# A nanobody against a Nocardioides response regulator

## The starting interface

The starting design is a nanobody that lays its three binding loops, the CDRs, and part of its framework against a helical face of a response regulator from Nocardioides.

Target sequence, possibly a single domain of the protein: MVNTLVVDDDVDVLEFVAALLGRAGHEVTTSVNGLEAFDLLLAEDFDLCVLDHELPGLTGLEIAGAFRESGKTTRFVLVSGLTRLKLEGAEPIHEFVRKPFDPDQFLKIVKELLAT

Starting nanobody: QVQLQESGGGLVQAGGSLRLSCAASGNISDVDFMGWYRQAPGKEREFVAGIVRGEYIIYADSVKGRFTISRDNAKNTVYLQMNSLKPEDTAVYYCAVVKRGERRRRRAYFYWGQGTQVTVSS

Co-folded model of the target and the binder:
Amino acid sequence: MVNTLVVDDDVDVLEFVAALLGRAGHEVTTSVNGLEAFDLLLAEDFDLCVLDHELPGLTGLEIAGAFRESGKTTRFVLVSGLTRLKLEGAEPIHEFVRKPFDPDQFLKIVKELLAT
Amino acid sequence: QVQLQESGGGLVQAGGSLRLSCAASGNISDVDFMGWYRQAPGKEREFVAGIVRGEYIIYADSVKGRFTISRDNAKNTVYLQMNSLKPEDTAVYYCAVVKRGERRRRRAYFYWGQGTQVTVSS
Repeated sequence: MVNTLVVDDDVDVLEFVAALLGRAGHEVTTSVNGLEAFDLLLAEDFDLCVLDHELPGLTGLEIAGAFRESGKTTRFVLVSGLTRLKLEGAEPIHEFVRKPFDPDQFLKIVKELLAT
Repeated sequence: QVQLQESGGGLVQAGGSLRLSCAASGNISDVDFMGWYRQAPGKEREFVAGIVRGEYIIYADSVKGRFTISRDNAKNTVYLQMNSLKPEDTAVYYCAVVKRGERRRRRAYFYWGQGTQVTVSS
């Protein structure tokens, strides 16, 4: 059972990713903003967190930085629609996936990440 | 099993400054997070600033550049220096500590202080 947090302020993207991972056997929790996501990561253990780049409240990179450096084993995947995004301080992010993405390719990336 | 004592709130004019303190006592080993939340009337409690695992400092976007969190490990105390205060910063400010159990599956517990009122007048 893979416990997964999916965070995106776009509800259509959120529901799509949650359904995709749910079909792949993940137990998915969803959030639409960075403040709620931060509280969830404090309160619960997740194996995977899939983050939008820009979120209301806290950015995806800030959330990943806070938790990856704290000794948690959560894997962080950043998903972004920006074609020219420069990710200063991206060390907390294990994988970067550009929107739009191929669902099969996304699932392969996630499966390989969780195997390491 | 953790007790939190806040101080430093008050009334201040917009543009002014306040410094909040939170002293922690009791069983304070294995702290995952210590920091500050706030709750304005009619709104949900929201994250302000904190220290994760005693090392990583994080700020909510709305307070970056204006608020600074720091700590004194000898006193088990965190401080929140609040500069360039705005009327929208008006809230009850709560100190929070999050402890994790020894096993990763155990749910984290939030410990809250009593709150200290910060009021920023225009």

Both chains are numbered sequentially, without an antibody numbering scheme. However reasonable they look, all structures and binding effects here are computed, not measured.

At the center, nanobody Phe33, Phe47, Val52, Ile58 and Phe110 cover a hydrophobic patch formed by target Leu35, Phe38, Leu42, Leu58 and Ala66. Polar contacts surround it: framework Tyr37 hydrogen bonds to target Asp39, framework Lys64 forms a salt bridge with target Glu62, and nanobody Asp61 and Ala108 make backbone hydrogen bonds to target Gly57 and Ala43, respectively.

Each round mutates the baseline, the best nanobody so far, and is judged against it. Residues belong to the nanobody unless marked as the target's.

## CDR3 and the neighboring loops

Round 1 changes Phe33 to Tyr and Arg100 to His. Phe33, in CDR1, rests against target Phe38 and Leu42, while Arg100, in CDR3, only grazes target Lys72. The pair is predicted to be strongly deleterious, and the variant has no reliable pose. Burying a hydroxyl among hydrophobic side chains may be costly, although the two mutations cannot be separated here.

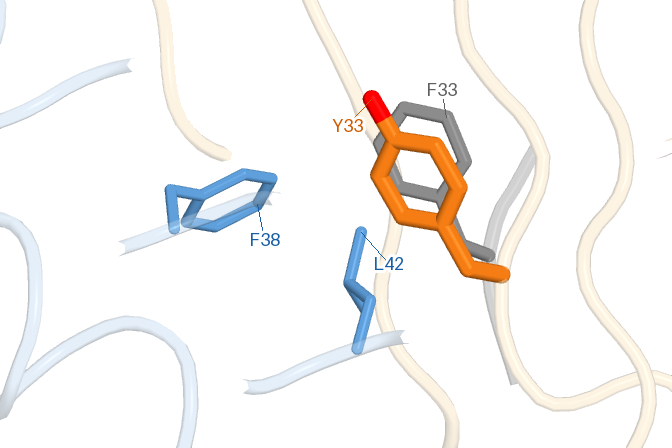
Phe33 to Tyr beside target Phe38 and Leu42, with the old side chain gray, the new one orange and target residues blue. Here and below, any dashes link polar atoms that lie close in one sampled model; the description keeps to bonds found in a majority of the models.

Round 2 combines Tyr59 to Trp in CDR2 with Val98 to Ala in CDR3. The original residues make slight contact with target Leu58 and Leu42, respectively. The result is a much poorer predicted binder that cannot be placed with confidence. Such marginal contacts do not readily explain so large a loss.

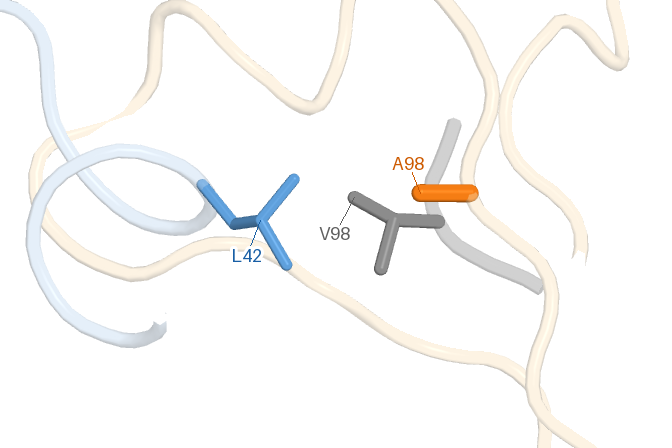
Val98 to Ala, overlaid on the baseline pose near target Leu42.

In round 3, Arg53 to Ser accompanies Val98 to Leu. Arg53, in CDR2, lies against target Ser70 and hydrogen bonds to its backbone, and Val98 sits at the edge of target Leu42. The predicted effect is severely deleterious, leaving the binding mode uncertain. Serine may be too short to reach the target, or leucine may fit poorly where valine sits.

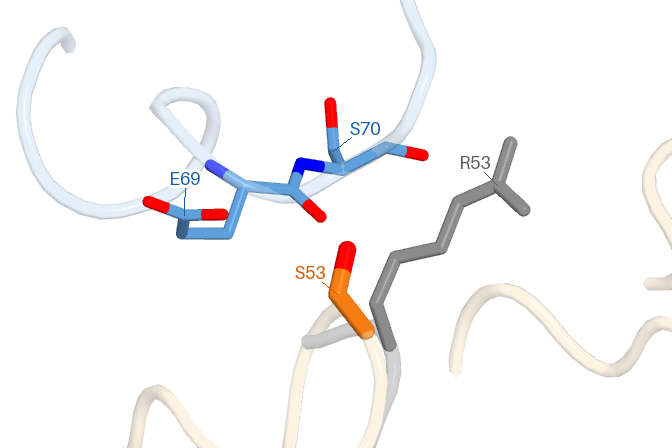
Arg53 to Ser near target Glu69 and Ser70.

Round 4 makes a single mutation, Val98 to Tyr, at that same light contact with target Leu42. This variant is a far poorer predicted binder, with no dependable pose. Position 98 alone is responsible, and a reasonable inference is that it lacks room for an aromatic ring.

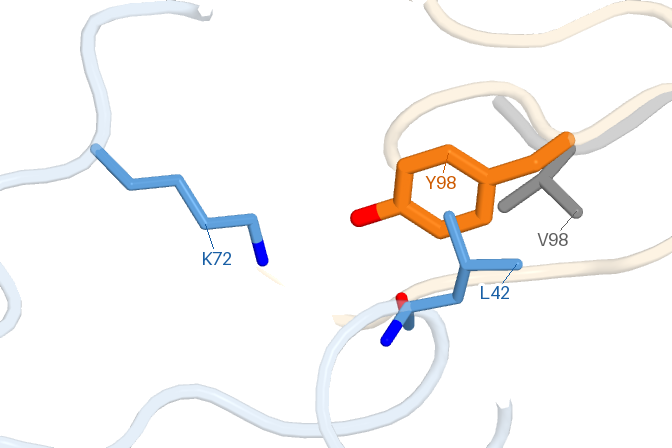
Val98 to Tyr, overlaid on the baseline pose with target Leu42 and Lys72.

Round 5 changes Arg100 to Thr, removing the positive side chain that brushes target Lys72. The mutation is predicted to be roughly neutral and is not kept. Threonine makes no persistent target contact. Elsewhere, Arg107 gains contact with target Glu44, and Arg53 loses its hydrogen bond to target Ser70. Arg100 thus seems dispensable in this design, which casts suspicion on Tyr33 in round 1 without clearing His100.

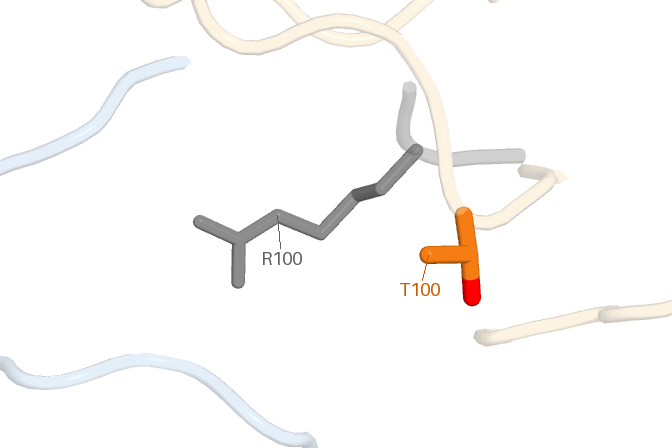
Arg100 to Thr, with the baseline nanobody overlaid on the variant's pose.

Round 6 makes two CDR3 mutations, Arg104 to Met and Ala108 to Phe. Arg104 has no lasting contact with the target, whereas Ala108 nestles against target Ala43, backbone bonded to backbone. Together they are predicted to be highly deleterious, and no trustworthy complex emerges. Backbone hydrogen bonds require a close approach, which a phenyl ring could obstruct.

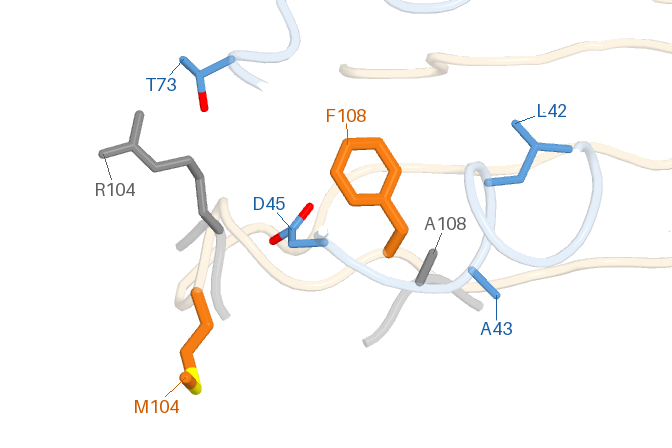
Ala108 to Phe and Arg104 to Met, overlaid on the baseline pose with target Leu42, Ala43, Asp45 and Thr73.

## CDR1 and CDR2 along the target helices

Round 7 pairs Phe33 to Val with Tyr56 to Asp. Phe33 covers target Phe38 and Leu42, and Tyr56, in CDR2, lies over target Gly65 and Ala66. The variant is a much poorer predicted binder and has no well-defined placement. Valine may leave the hydrophobic patch partly uncovered, and aspartate may be repelled by nearby target Glu62 and Glu69.

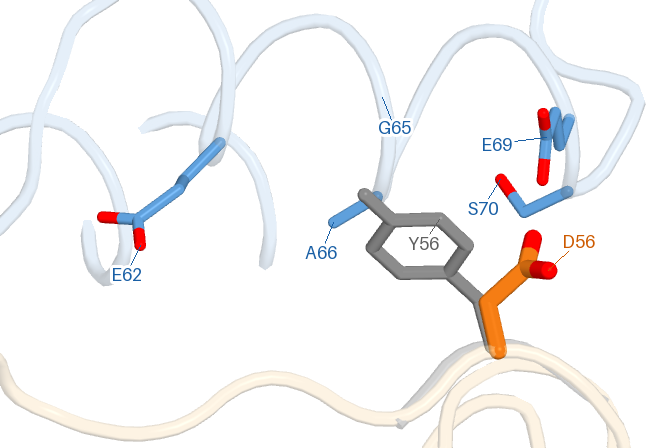
Tyr56 to Asp, overlaid on the baseline pose with target Glu62, Gly65, Ala66, Glu69 and Ser70.

Round 8 changes Ile58 to Phe in CDR2, where isoleucine fits among target Phe38, Leu58 and Glu62. The mutation is predicted to be strongly deleterious, and the pose becomes unreliable. Since both side chains are hydrophobic, shape is the likely problem: a broad, flat ring may not fit a space that suits a branched aliphatic group.

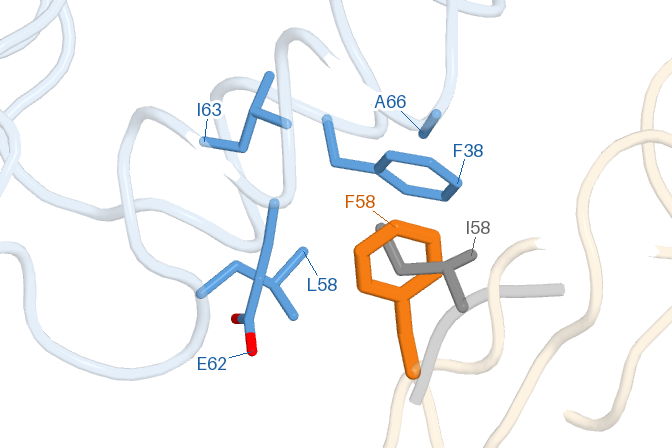
Ile58 to Phe among target Phe38, Leu58, Glu62, Ile63 and Ala66.

Round 9 changes Phe33 to Trp, enlarging the ring that meets target Phe38 and Leu42. A far poorer predicted binder results, again without a convincing pose. Aromatic character is evidently not enough, and the indole is probably too large for this site. The starting design is still the baseline.

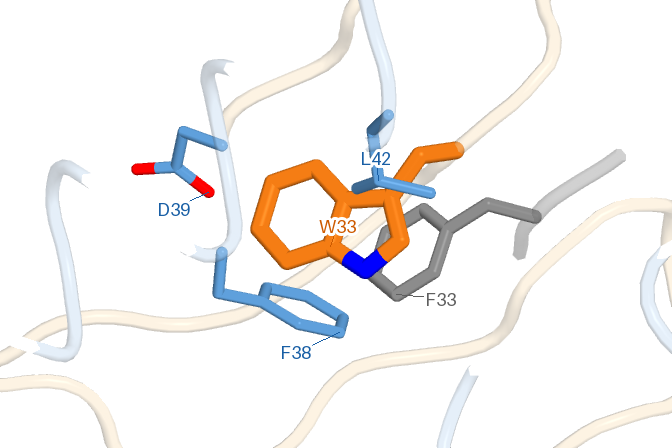
Phe33 to Trp beside target Phe38, Asp39 and Leu42.

Round 10 changes Tyr56 to Ser, removing the ring that lies over target Gly65 and Ala66. This mutation is predicted to be beneficial, and it enters the baseline. Serine keeps the contact with target Ala66, while Val52 now reaches target Phe67 and Ile58 reaches target Ala66. Arg53 loses its hydrogen bond to target Ser70. Glycine and alanine give this stretch of helix a shallow surface, and a small, uncharged side chain plausibly lets CDR2 settle closer to it.

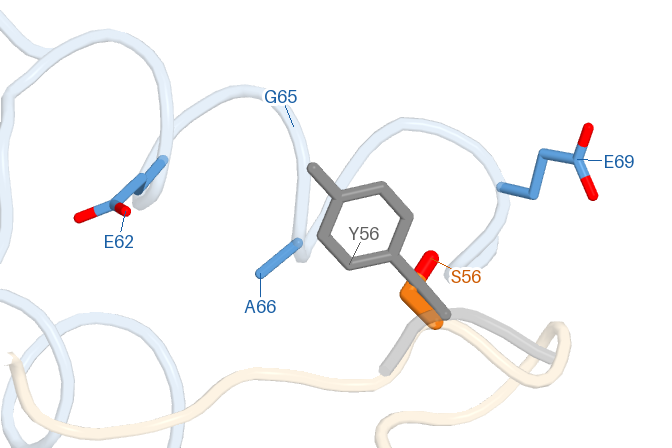
Tyr56 to Ser beside target Glu62, Gly65, Ala66 and Glu69.

Round 11 makes two charge-preserving mutations in CDR2, Arg53 to Lys and Glu55 to Asp. Arg53 still leans on target Ser70, and Glu55 has no consistent partner on the target. The variant is a much better predicted binder, so both mutations are carried forward. Lys53 only skims target Glu69 and Ser70, and Asp55 also lacks a stable contact. Lysine may suit this acidic edge, but the contacts explain neither the size of the gain nor which mutation supplies it.

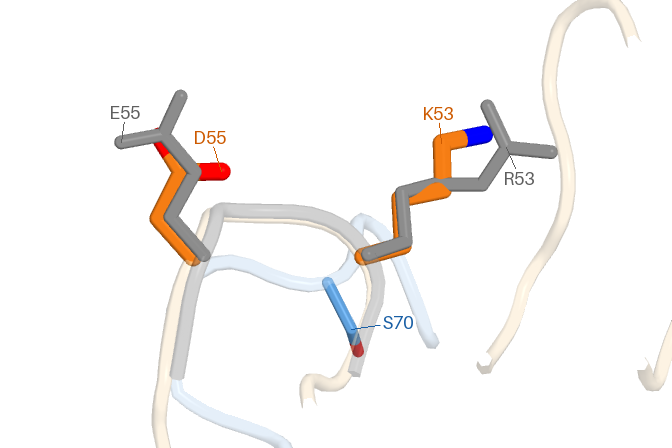
Arg53 to Lys and Glu55 to Asp near target Ser70.

Round 12 combines Lys53 to Arg with Ala108 to Gly. Lys53 lightly meets target Glu69 and Ser70, and Ala108 shares a backbone hydrogen bond with target Ala43. The combination is predicted to be deleterious and is dropped. Arg53 again rests on target Ser70, but Gly108 keeps no firm contact. Also lost are the backbone bond from Asp61 to target Gly57 and a salt bridge that Arg100 makes with target Asp45 in the baseline, though Arg100 does escape the like charge of target Lys72. Glycine may loosen CDR3, and the reversion may undo some of the previous gain.

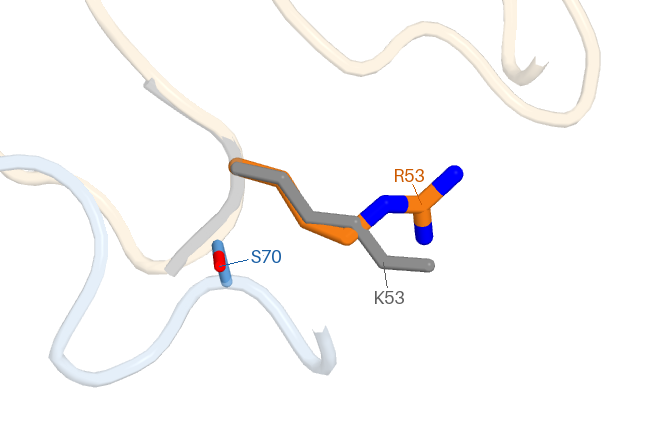
Lys53 to Arg near target Ser70.

Round 13 changes Ile58 to Gln. In the current baseline, this isoleucine contacts target Phe38, Leu58, Glu62 and Ala66. The predicted effect is strongly deleterious. Glutamine retains target Phe38 and Ala66 but gives up target Leu58 and Glu62, and Asp61 loses its backbone bond to target Gly57. A polar amide seems a poor substitute in this largely hydrophobic space. Taken with round 8, the result suggests that both shape and polarity matter here.

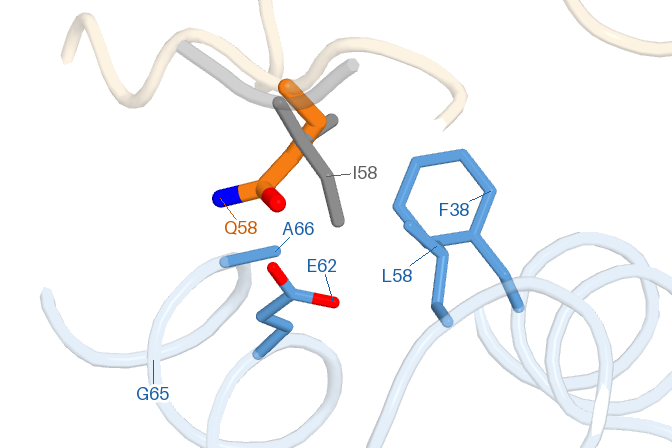
Ile58 to Gln among target Phe38, Leu58, Glu62, Gly65 and Ala66.

## The hydrophobic patch and its rim

Round 14 introduces Phe33 to Met and Arg100 to Leu. Phe33 spans target Phe38 and Leu42, while Arg100 pairs with target Asp45 close to target Lys72. The variant is a far poorer predicted binder, and its pose shifts. Met33 holds only target Leu42, Phe110 loses that residue, and Leu100 makes glancing contact with target Leu42, Ala43 and Lys72. Loss of the ring against target Phe38 is a plausible cause, though the missing salt bridge may contribute.

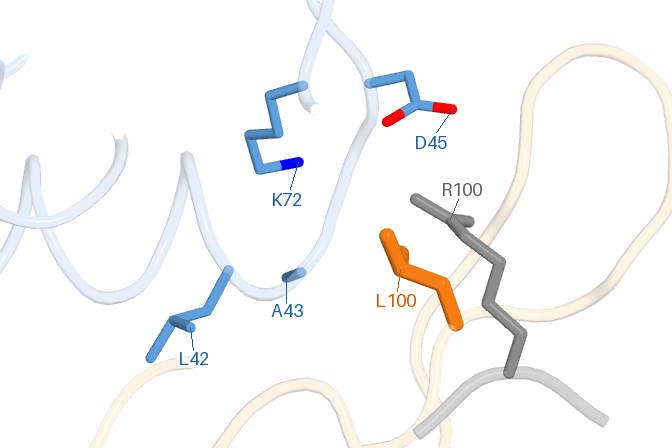
Arg100 to Leu near target Leu42, Ala43, Asp45 and Lys72.

In round 15, Gly54 to Thr comes with Phe110 to Asn. Gly54, in CDR2, just reaches target Glu69, and Phe110, in CDR3, covers target Leu42 and Ala43. These mutations are predicted to be severely deleterious, with no credible pose. Asparagine probably cannot replace the ring's hydrophobic surface, and threonine may restrict a backbone that needs glycine's freedom.

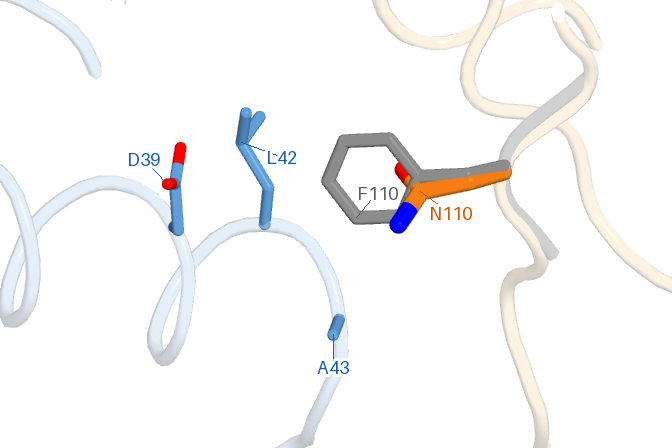
Phe110 to Asn, overlaid on the baseline pose with target Asp39, Leu42 and Ala43.

Round 16 changes Gly54 to Val, at the fringe near target Glu69, and Ile58 to Met, amid target Phe38, Leu58, Glu62 and Ala66. The outcome is a much poorer predicted binder whose position on the target is unresolved. Valine might strain the CDR2 turn, or flexible, unbranched methionine might fill the space less well than isoleucine.

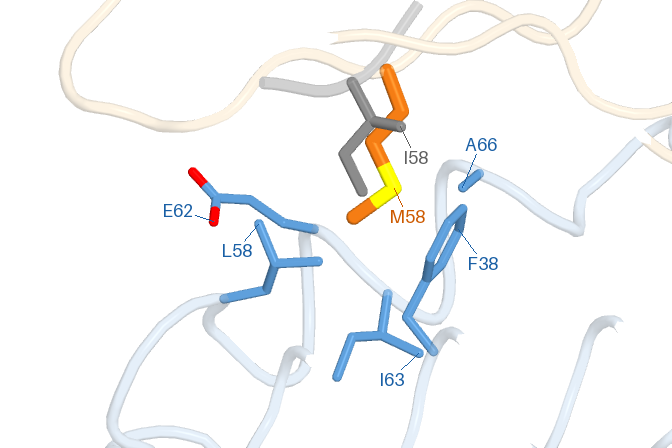
Ile58 to Met among target Phe38, Leu58, Glu62, Ile63 and Ala66.

Round 17 changes Val52 to Pro in CDR2, where valine sits against target Phe38, Ala66 and Phe67. The mutation is predicted to be highly deleterious. Proline retains only target Ala66, and Ser56 loses its own contact with that residue. Proline constrains the backbone and lacks an amide hydrogen, so it may distort the loop as well as forfeiting contact with the target's aromatic rings.

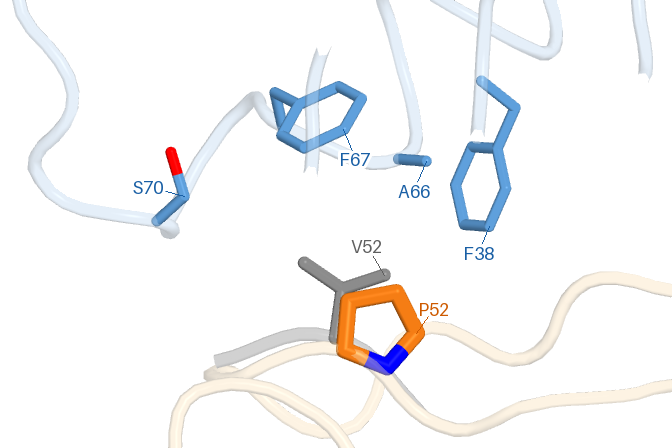
Val52 to Pro beside target Phe38, Ala66, Phe67 and Ser70.

Round 18 combines Tyr59 to Ile with Arg104 to Asn. Tyr59 only grazes target Leu58, and Arg104 has no regular target contact. This variant is a better predicted binder and becomes the baseline. Ile59 meets target Leu58 just as lightly, and Asn104 likewise finds no lasting partner, while Phe110 trades target Ala43 for target Asp39. The benefit is probably indirect, since the contacts offer no clear reason for it, and it cannot be assigned to either mutation.

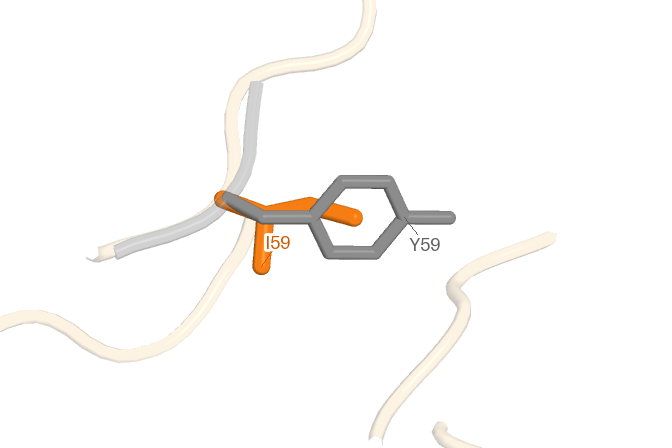
Tyr59 to Ile in CDR2 of the nanobody.

Round 19 pairs Gly54 to Gln with Val98 to Thr. Gly54 lies at the edge of target Glu69, and Val98 by now rests against target Leu42. The pair is predicted to be strongly deleterious, so the baseline stands. Gln54 makes no sustained contact, and Thr98 only brushes target Leu42. Farther away, Phe47 parts from target Leu58, and Asp61 loses its backbone bond and packing with target Gly57. Threonine resembles valine in shape, so its hydroxyl may be unwelcome beside leucine, but replacing glycine could equally be responsible.

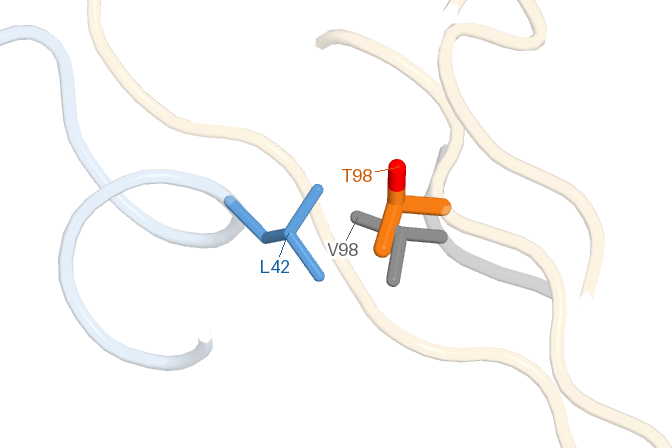
Val98 to Thr beside target Leu42.

## The interface as a whole

The best design comes from round 18 and is a much better predicted binder than the start. It carries Arg53 to Lys, Glu55 to Asp, Tyr56 to Ser, Tyr59 to Ile and Arg104 to Asn.

Final nanobody: QVQLQESGGGLVQAGGSLRLSCAASGNISDVDFMGWYRQAPGKEREFVAGIVKGDSIIIADSVKGRFTISRDNAKNTVYLQMNSLKPEDTAVYYCAVVKRGERNRRRAYFYWGQGTQVTVSS

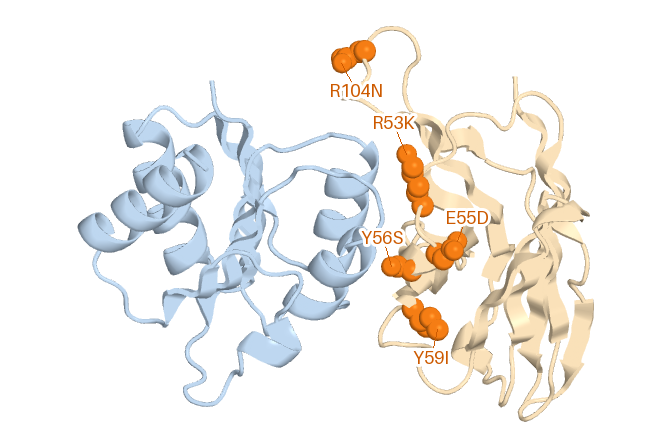
The whole final complex, with the target pale blue, the nanobody pale orange and side chains that differ from the start as orange spheres.

This complex is modelled with confidence and retains the original hydrophobic residues at its center. Ser56 hydrogen bonds to the backbone of target Ala66. In CDR3, Arg100, Arg106 and Arg107 form salt bridges with target Asp45, Asp47 and Glu44, respectively, and Arg106 also bonds to the backbone of target Asp45.

Against this target, the predictions favor closely fitted hydrophobic side chains over target Phe38, Leu42 and Ala66. Single mutations support phenylalanine at nanobody position 33, valine at 52 and 98, and isoleucine at 58. Phe47 and Phe110 complete the cover, though the evidence for them is less direct. Around this center, the favored design keeps the polar contacts of Tyr37 and Lys64, the backbone bonds of Asp61 and Ala108, and positive CDR3 side chains facing the target's acidic loop.

The predicted gains lie at the rim: a small, uncharged serine at 56, Lys53 together with Asp55, and Ile59 together with Asn104. The predictions disfavor a larger ring at 33, aromatic bulk at 58 or 98, a polar amide at 58 and proline at 52. They also favor keeping Gly54 and Ala108, with the caution that these residues are only ever replaced alongside another mutation.